# Tuning an antibody Fv against an HPt domain protein

Our target was an HPt (histidine-containing phosphotransfer) domain-containing protein from unclassified Lachnospiraceae.

Target sequence: MQIKDLAGHGFDLDEAMELCIGDEEIYKEVLETALEEGREKIPLLKNLMETEDYERYIIEAHGLKNAAKQIGAKNLSEIAKKSELEGKAGHIDFMKENHERLLGEYSKVVEVLQELF

Starting Fv, with its heavy and light chains each numbered sequentially: VH: DVQLQESGPSLVKPSQTLSLTCSVTGDSDGILYWSWIRKFPGNRLEYMGYVHYLGVTKYNPSLKSRISITRDTSKNQYYLDLNSVTTEDTATYYCANEHGEYWGQGTLVTVSA VL: DIVLTQSPATLSVTPGNSVSLSCRASQSVSNKLHWYQQKSHESPRLLIKAASTLESGIPSRFSGSGSGTDFTLSINSVETEDFGMYFCQQMYKFPPTFGGGTKLEIK

Backbone model:
């Protein structure tokens, strides 16, 4: 798998490359960093939901929204954004309901990135 | 709205490290990287480098290994270290977001013995 | 590095007249060219992004055109608050670079 193939997996490569000022080597480093974070953050998000640590979950959703946007994973970014915004508004039930969707999309992104490296 | 503000010393001696902080307040949602830019006497602007939200950095080759940009996302602060300064590093230093929509006010740093 | 050459270096104009400022790149930068205004004692202010997109809050008398290597910032009916420095910046290839600026001053 090459970077150009990410477009077939829902990545916005034009936006992501613009954020790297046209530097594909930096984009590879950003993707690798996001992969490494995903391996740590997925178990963390599971634990935060199980222990009902919603304040920290909202913080993690904020970070995930930004990290996903940075790599061009637009669907994951939007899912994380919804959890962040609704959680900040006190709508914890939405955040709980959205959790499996967030994990499912995050896992898909991590799997795609694993094939790249 | 978003506000950026540079802080740090206004006077640094040659051979020392210039250290600046960019503090970001307000709704910084959607900002994915922060840049440091400097303006020399005579209106010449130089892009110094950036740090992405994930901590990945890129630096202008003109600064070689003298520059380090770091961040603390929990404090929403972004840091510039410029090592081994000379009088040629006298400039107004700015932090800005990725598209230049938001700039700090700038801070003049003079390098003098 | 991509060199941006701005001309003229200084442009004297009577308020009410229109002006055009030039930025030429040493190689193609596609549409990844931005325009800034900087008044005395102020930070740069983004006017135009991606060659021709007017930034929110910027008066419609400002417009940008061009692609590749030749870019123009136009100001219709210059107002007294428009005097100051104007810089172009390319964000196509690292490192981003700036032009040397055009000073817009009252005639």
């Amino acid at each position: 798998m090459q970077i150009k193939d990410l477009a077939g997996h829902g990545f916005d490569l034009d936006e992501a490359m613009e954020l790297c000022i046209g530097d594909e080597e930096i984009y590879k480093e950003v993707l690798e960093t996001a992969l490494e974070e995903g391996r740590e953050k997925i178990p963390l998000l599971k634990n935060l939901m199980e222990t009902e640590d919603y304040e920290r979950y909202i913080i993690e959703a904020h970070g995930l929204k930004n990290a996903a946007k940075q790599i061009g994973a637009k669907n994951l970014s939007e899912i994380a954004k919804k959890s962040e915004l609704e959680g900040k508004a006190g709508h914890i039930d939405f955040m709980k309901e959205n959790h499996e969707r967030l994990l499912g999309e995050y896992s898909k992104v991590v799997e795609v990135l694993q094939e790249l490296f | 709205d978003v506000q950026l503000q540079e802080s740090g010393p206004s006077l640094v001696k040659p051979s020392q490290t210039l250290s600046l902080t960019c503090s970001v307040t307000g709704d910084s949602d959607g900002i994915l990287y922060w840049s440091w830019i400097r303006k020399f006497p005579g209106n010449r602007l130089e892009y110094m480098g950036y740090v992405h939200y994930l901590g990945v950095t890129k630096y202008n080759p003109s600064l070689k290994s003298r520059i380090s940009i770091t961040r603390d996302t929990s404090k929403n602060q972004y840091y510039l270290d410029l090592n081994s300064v000379t009088t040629e590093d006298t400039a107004t230093y700015y932090c800005a977001n990725e598209h230049g929509e938001y700039w700090g006010q700038g801070t003049l740093v003079t390098v003098s013995a | 590095d991509i060199v941006l050459t701005q001309s003229p270096a200084t442009l004297s104009v009577t308020p009410g007249n229109s002006v055009s400022l030039s930025c030429r790149a040493s190689q193609s930068v596609s549409n990844k060219l931005h325009w800034y205004q900087q008044k005395s004692h102020e930070s740069p202010r983004l006017l135009i992004k991606a060659a021709s997109t007017l930034e929110s809050g910027i008066p419609s008398r400002f417009s940008g055109s061009g692609s590749g290597t030749d870019f123009t910032l136009s100001i219709n009916s210059v107002e007294t608050e428009d005097f100051g420095m104007y810089f172009c910046q390319q964000m196509y290839k690292f490192p981003p670079t700036f032009g040397g600026g055009t000073k817009l001053e009252i005639k």

All the structures and binding effects I describe were predicted by computer, and none was measured at the bench.

## 1. Heavy E98->Q

We began in CDR-H3, where heavy E98->Q took the charge off a glutamate that only grazed target L19. The mutant was predicted to bind about as well as the starting design, which remained the incumbent, our best so far. Glutamine grazed L19 too, so the charge seemed to matter little in this setting.

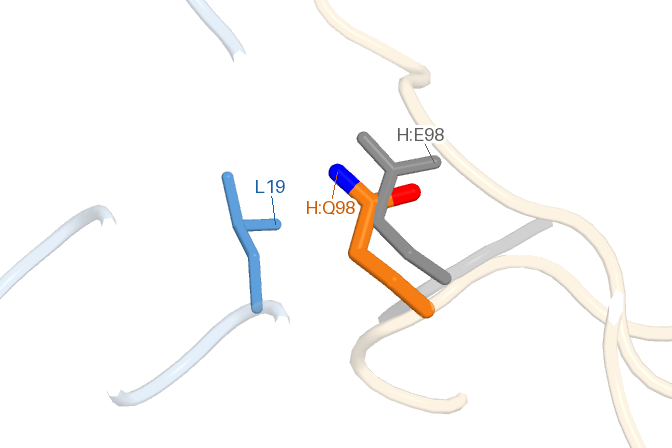
Heavy E98->Q beside target L19, with the old side chain gray, the new one orange and the target blue. These views use one predicted model apiece and draw its polar contacts as dashes; only those that persist from model to model count as bonds in the text.

## 2. Light F94->Y

Light F94->Y added a hydroxyl to a CDR-L3 ring that rested against target I21. This mutation was computed to be unfavorable. Tyrosine still rested on I21, so the contacts alone did not explain the result, though a polar group may have been awkward beside that hydrophobic side chain.

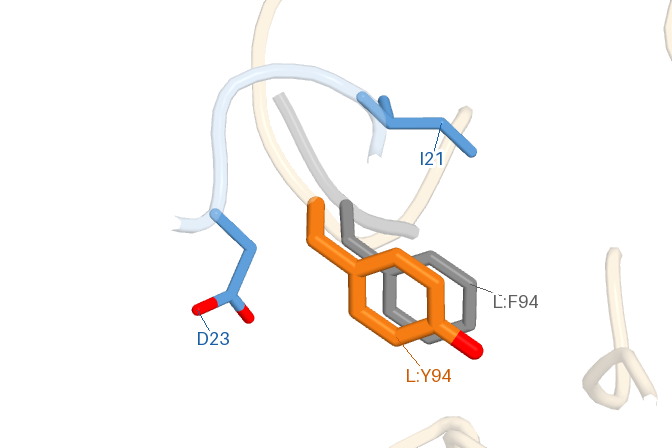
Light F94->Y with target I21 and D23.

## 3. Heavy Y50->L

Target I21 also lay against a tyrosine in CDR-H2, which heavy Y50->L exchanged for a smaller, aliphatic residue. The new design was predicted to bind better and became the incumbent.

Leucine kept the contact with I21, and heavy Y33 now joined it there, while heavy V56 lost target I26. Perhaps the smaller side chain let its neighbors settle more comfortably around I21.

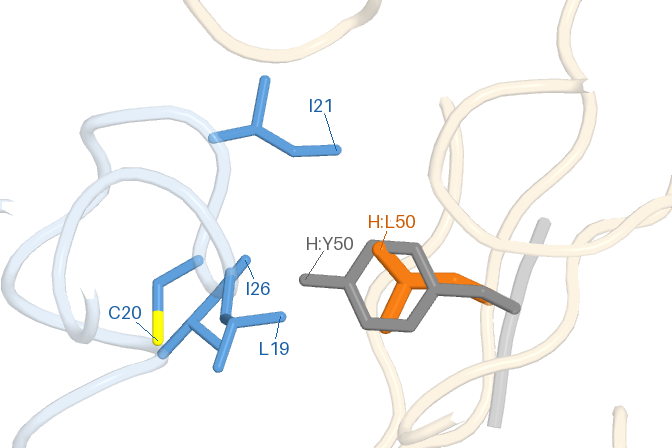
Heavy Y50->L among target L19, C20, I21 and I26.

## 4. Light S30->G

With light S30->G, CDR-L1 gave up a side chain that had no lasting contact with the target. Predicted binding hardly moved, and the incumbent stayed. Glycine made no lasting contact either, as you might expect at a position outside the interface.

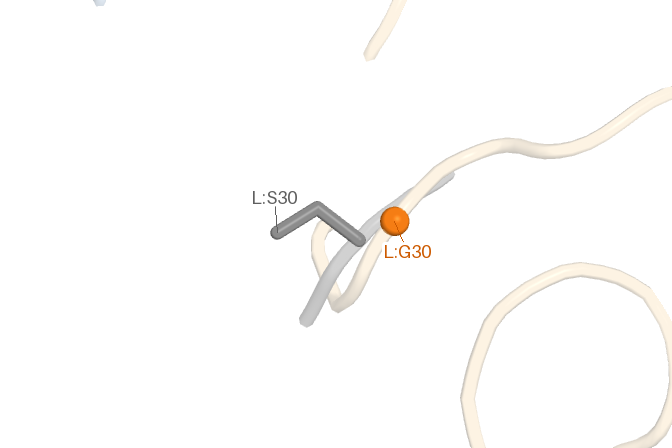
Light S30->G, with no target residue near enough to show.

## 5. Light Y92->F

Back in CDR-L3, light Y92->F removed the hydroxyl from a tyrosine that brushed target I21 and G22. The mutation was computed to be roughly neutral and was not kept. Phenylalanine brushed the same residues, which suggested that the hydroxyl had been doing little.

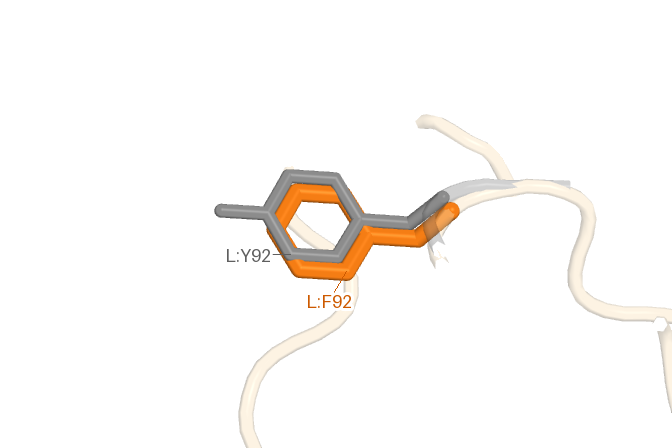
Light Y92->F, with no target residue within drawing range.

## 6. Heavy H52->L

Heavy H52->L replaced a CDR-H2 histidine that hydrogen-bonded to the backbone of target L19 and lay against target C20 and Q70. The resulting Fv was predicted to bind more tightly, and it took over as the incumbent, carrying leucine at heavy 50 and 52.

Of those contacts, leucine kept only Q70. Nearby, however, the backbones of heavy L32 and Y53 gained hydrogen bonds to Q70, while heavy L54 stopped packing against it and heavy Y33 left target I21. My reading is that replacing the polar ring let the glutamine's amide pair with the backbones of the surrounding loops, which more than repaid the losses.

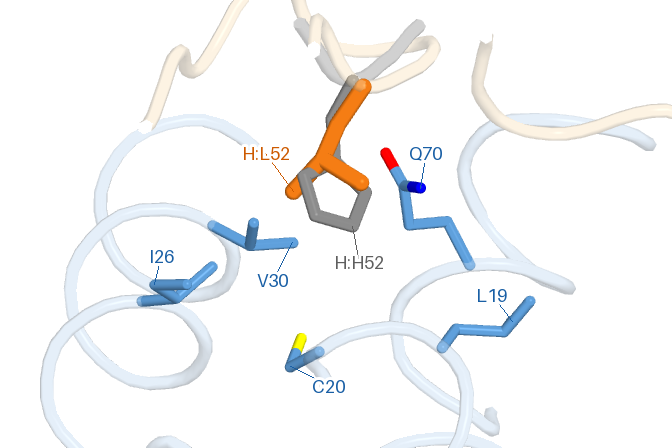
Heavy H52->L amid target L19, C20, I26, V30 and Q70.

## 7. Heavy L54->F

Further along that loop came heavy L54->F. The leucine sat against target T33, A34 and A67, and its backbone hydrogen-bonded to target Q70. With phenylalanine, the design was expected to be a weaker binder, so it was dropped.

The ring actually reached further, adding packing against target V30, E37 and Q70, and new contacts appeared elsewhere. But the backbone hydrogen bonds from heavy 32, 53 and 54 to Q70 all vanished. The extra bulk probably pushed the loops out of register with that glutamine.

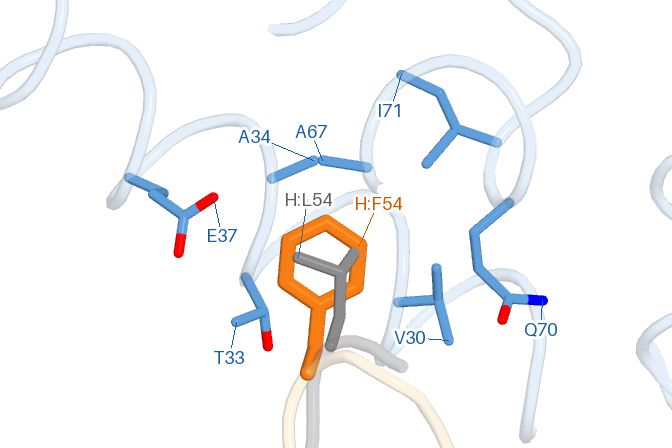
Heavy L54->F with target V30, T33, A34, E37, A67, Q70 and I71.

## 8. Heavy H99->Y

In CDR-H3, heavy H99->Y lengthened a residue that only just reached target E18. Binding was predicted to be much the same, and the incumbent held. Tyrosine did pack against E18 and hydrogen-bond to it, but such a bond may do little more than replace one with water.

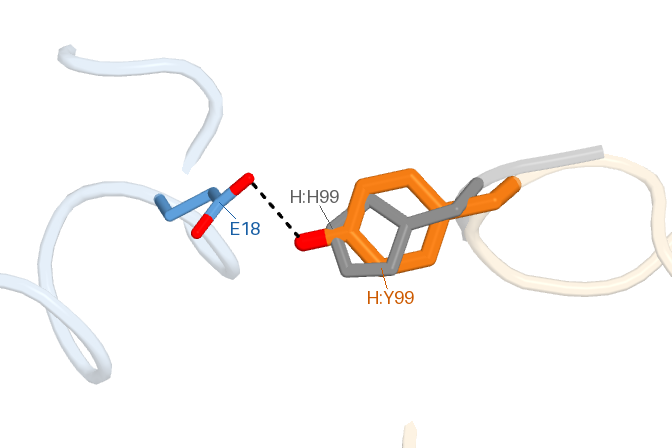
Heavy H99->Y next to target E18.

## 9. Heavy V56->F

Heavy V56->F put an aromatic ring in place of a CDR-H2 valine that nestled against target E29 and V30. This variant was predicted to bind far worse.

Phenylalanine touched target I26 and E29 but not V30. Although heavy Y33 and L54 regained some packing, heavy L32 came off target L19, and light M91 came off target I21. I suspect the ring was too large to lie against this helix without shifting the rest of the Fv.

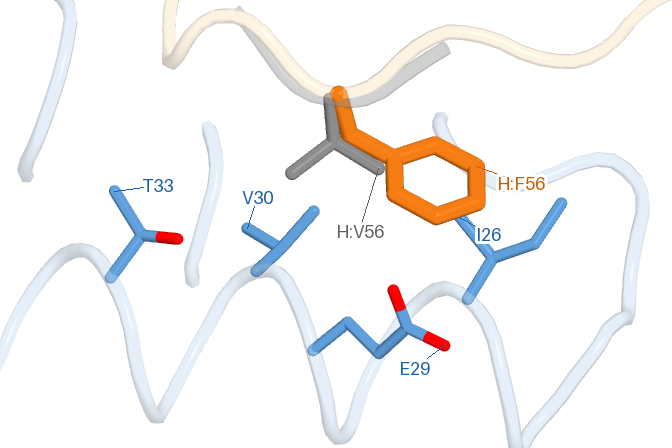
Heavy V56->F facing target I26, E29, V30 and T33.

## 10. Heavy Y33->I

This step, heavy Y33->I, changed a CDR-H1 tyrosine that leaned on target L19. The computed effect was about neutral, leaving the incumbent in place. Isoleucine leaned on L19 as well, while heavy L54 picked up packing against target Q70 and light F94 lost target I21. Apparently a branched hydrophobic residue could stand in for the ring.

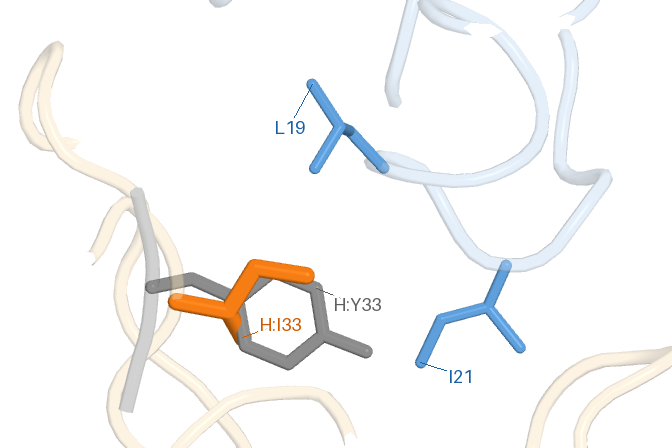
Heavy Y33->I with target L19 and I21.

## 11. Light P96->G

Light P96->G removed a CDR-L3 proline that pressed against target I21. The mutant was predicted to bind more weakly. Glycine had no stable contact, and light M91 also let go of I21, although heavy Y33 gained it. Proline likely supplied both a nonpolar surface and the stiffness to hold the loop in position.

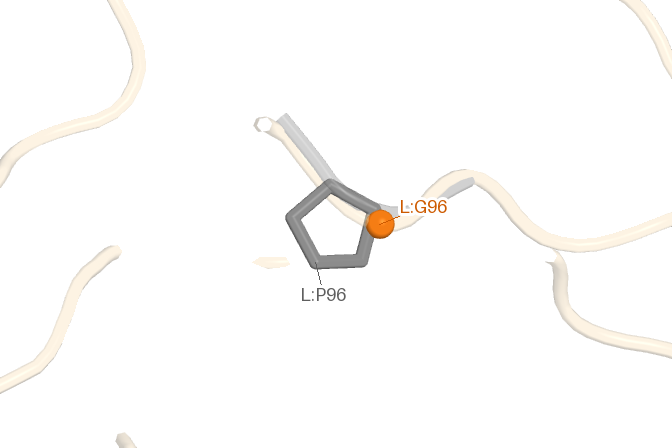
Light P96->G, with the earlier binder overlaid on the new pose and no target residue close enough to show.

## 12. Heavy L50->Y

Heavy L50->Y reversed step 3, at a point when the leucine only skimmed target I21. The reversal was computed to be favorable and gave us a new incumbent.

Tyrosine packed against I21, as did heavy Y33, though light F94 slipped away from it. Heavy L54 regained its packing with target Q70, and heavy V56 with target I26. Notice that the predictions preferred leucine here alongside heavy H52, but tyrosine alongside heavy L52. The positions seemed coupled, perhaps because changing residue 52 altered the room available to the ring.

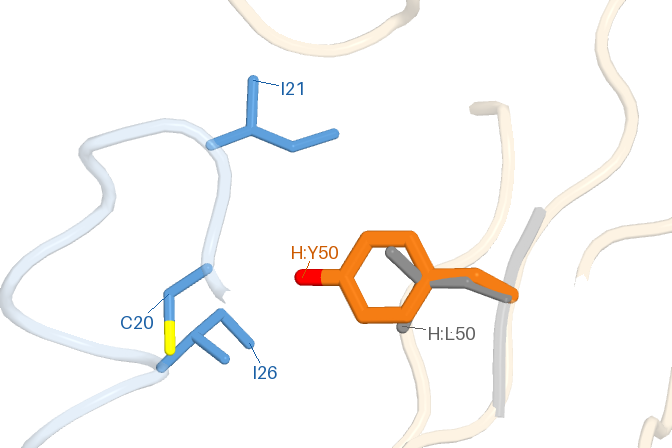
Heavy L50->Y beside target C20, I21 and I26.

## 13. Heavy Y53->N

Heavy Y53->N put a small polar residue where a CDR-H2 tyrosine lay on target N66, its backbone hydrogen-bonded to target Q70. The result was expected to be a weaker binder. Asparagine kept the backbone bond but lost N66, and heavy H99 lost a hydrogen bond that it had by then formed with target E18. The ring's broad face on N66 therefore seemed to contribute.

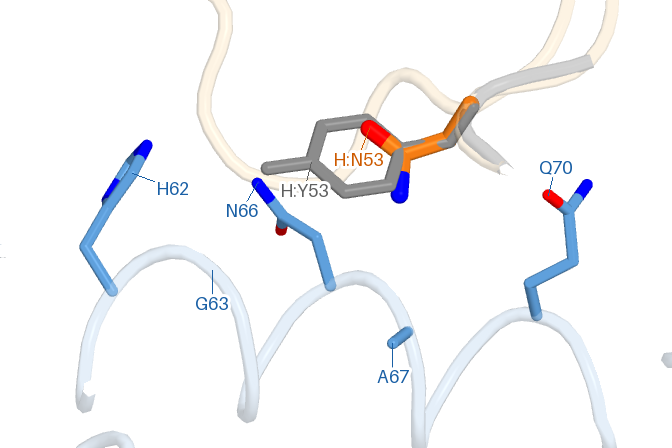
Heavy Y53->N with target H62, G63, N66, A67 and Q70.

## 14. Heavy E98->A

Heavy E98->A shortened the glutamate from step 1, which in this incumbent packed against target L19. The alanine version was predicted to bind worse. It no longer held any steady contact at that position, while heavy L54 lost target A34 and light P96 lost target I21. Since glutamine had been tolerated, length may have mattered more than charge, although that comparison involved a different incumbent.

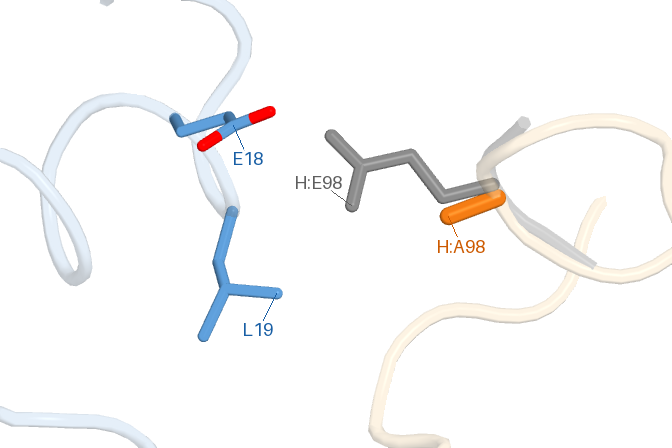
Heavy E98->A near target E18 and L19.

## 15. Heavy Y53->L

Heavy Y53->L brought us back to the tyrosine with its ring on target N66 and its backbone bonded to target Q70. This mutation was computed to be strongly unfavorable.

Leucine kept N66 but lost the bond to Q70, and neighboring heavy L54 lifted off target A34 and A67. New contacts from heavy D29 to target H62, and from heavy K58 to target D23, evidently did not compensate. Neither replacement matched tyrosine, but leucine appeared to disturb the seating of the loop more than asparagine had.

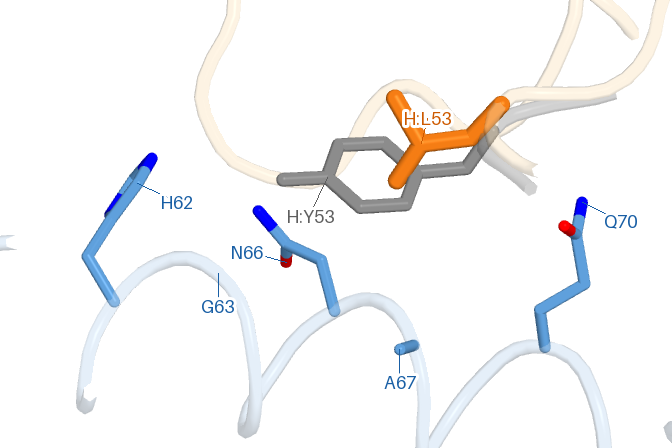
Heavy Y53->L among target H62, G63, N66, A67 and Q70.

## 16. Heavy K58->G

Heavy K58->G stripped away a CDR-H2 side chain that formed a salt bridge with target D23 and lay along target I26. Without it, the Fv was predicted to bind more weakly, and the incumbent stood.

Glycine made neither contact. Heavy Y33 also lost target L19, heavy V56 lost I26, and light M91 lost target I21. Lysine probably helped through both its charge and its long hydrocarbon stem, though this step could not separate those from the flexibility that glycine added.

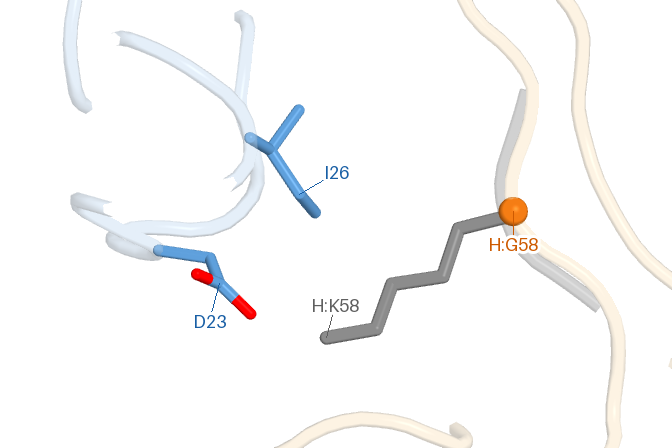
Heavy K58->G with target D23 and I26.

## The best design and what this target wanted

The best design overall was the incumbent from step 12: VH: DVQLQESGPSLVKPSQTLSLTCSVTGDSDGILYWSWIRKFPGNRLEYMGYVLYLGVTKYNPSLKSRISITRDTSKNQYYLDLNSVTTEDTATYYCANEHGEYWGQGTLVTVSA VL: DIVLTQSPATLSVTPGNSVSLSCRASQSVSNKLHWYQQKSHESPRLLIKAASTLESGIPSRFSGSGSGTDFTLSINSVETEDFGMYFCQQMYKFPPTFGGGTKLEIK

Because heavy 50 had returned to tyrosine, it differed from the start only by heavy H52->L. That one mutation was predicted to make it bind far more tightly, and its interface was modelled with confidence.

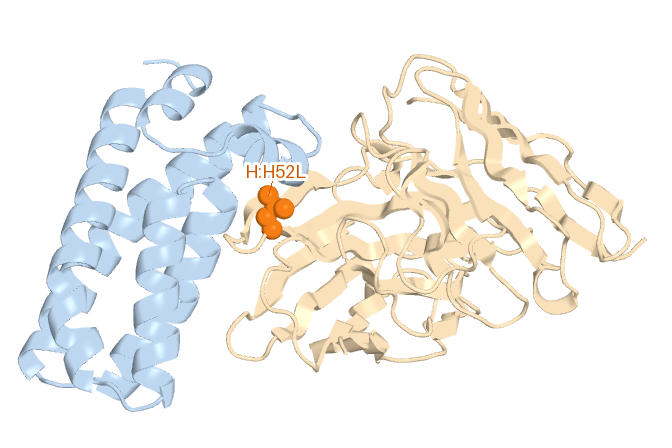
The final complex, with the target pale blue, the binder pale orange and the side chain changed by heavy H52->L as orange spheres.

So what should you take home? The predictions favored heavy-chain loops whose backbones, at L32, Y53 and L54, hydrogen-bonded to target Q70. That arrangement went with leucine at heavy 52, tyrosine at heavy 53 against target N66, and modest aliphatic side chains at heavy 54 and 56 against the helices.

They also favored hydrophobic cover for target L19 and I21. This meant tyrosine at heavy 50 once L52 was present, tyrosine or isoleucine at heavy 33, proline at light 96, phenylalanine over tyrosine at light 94, and enough length at heavy 98. Lysine at heavy 58 was worth keeping opposite target D23. Salt bridges from heavy D29 to target K65 and from light K32 to target E18 persisted, but were never tested.

What the predictions argued against was phenylalanine at heavy 54 or 56, giving up the ring at heavy 53, and trimming contact residues to glycine or alanine. Extra contact at one spot was a poor trade whenever it unseated the loops around it.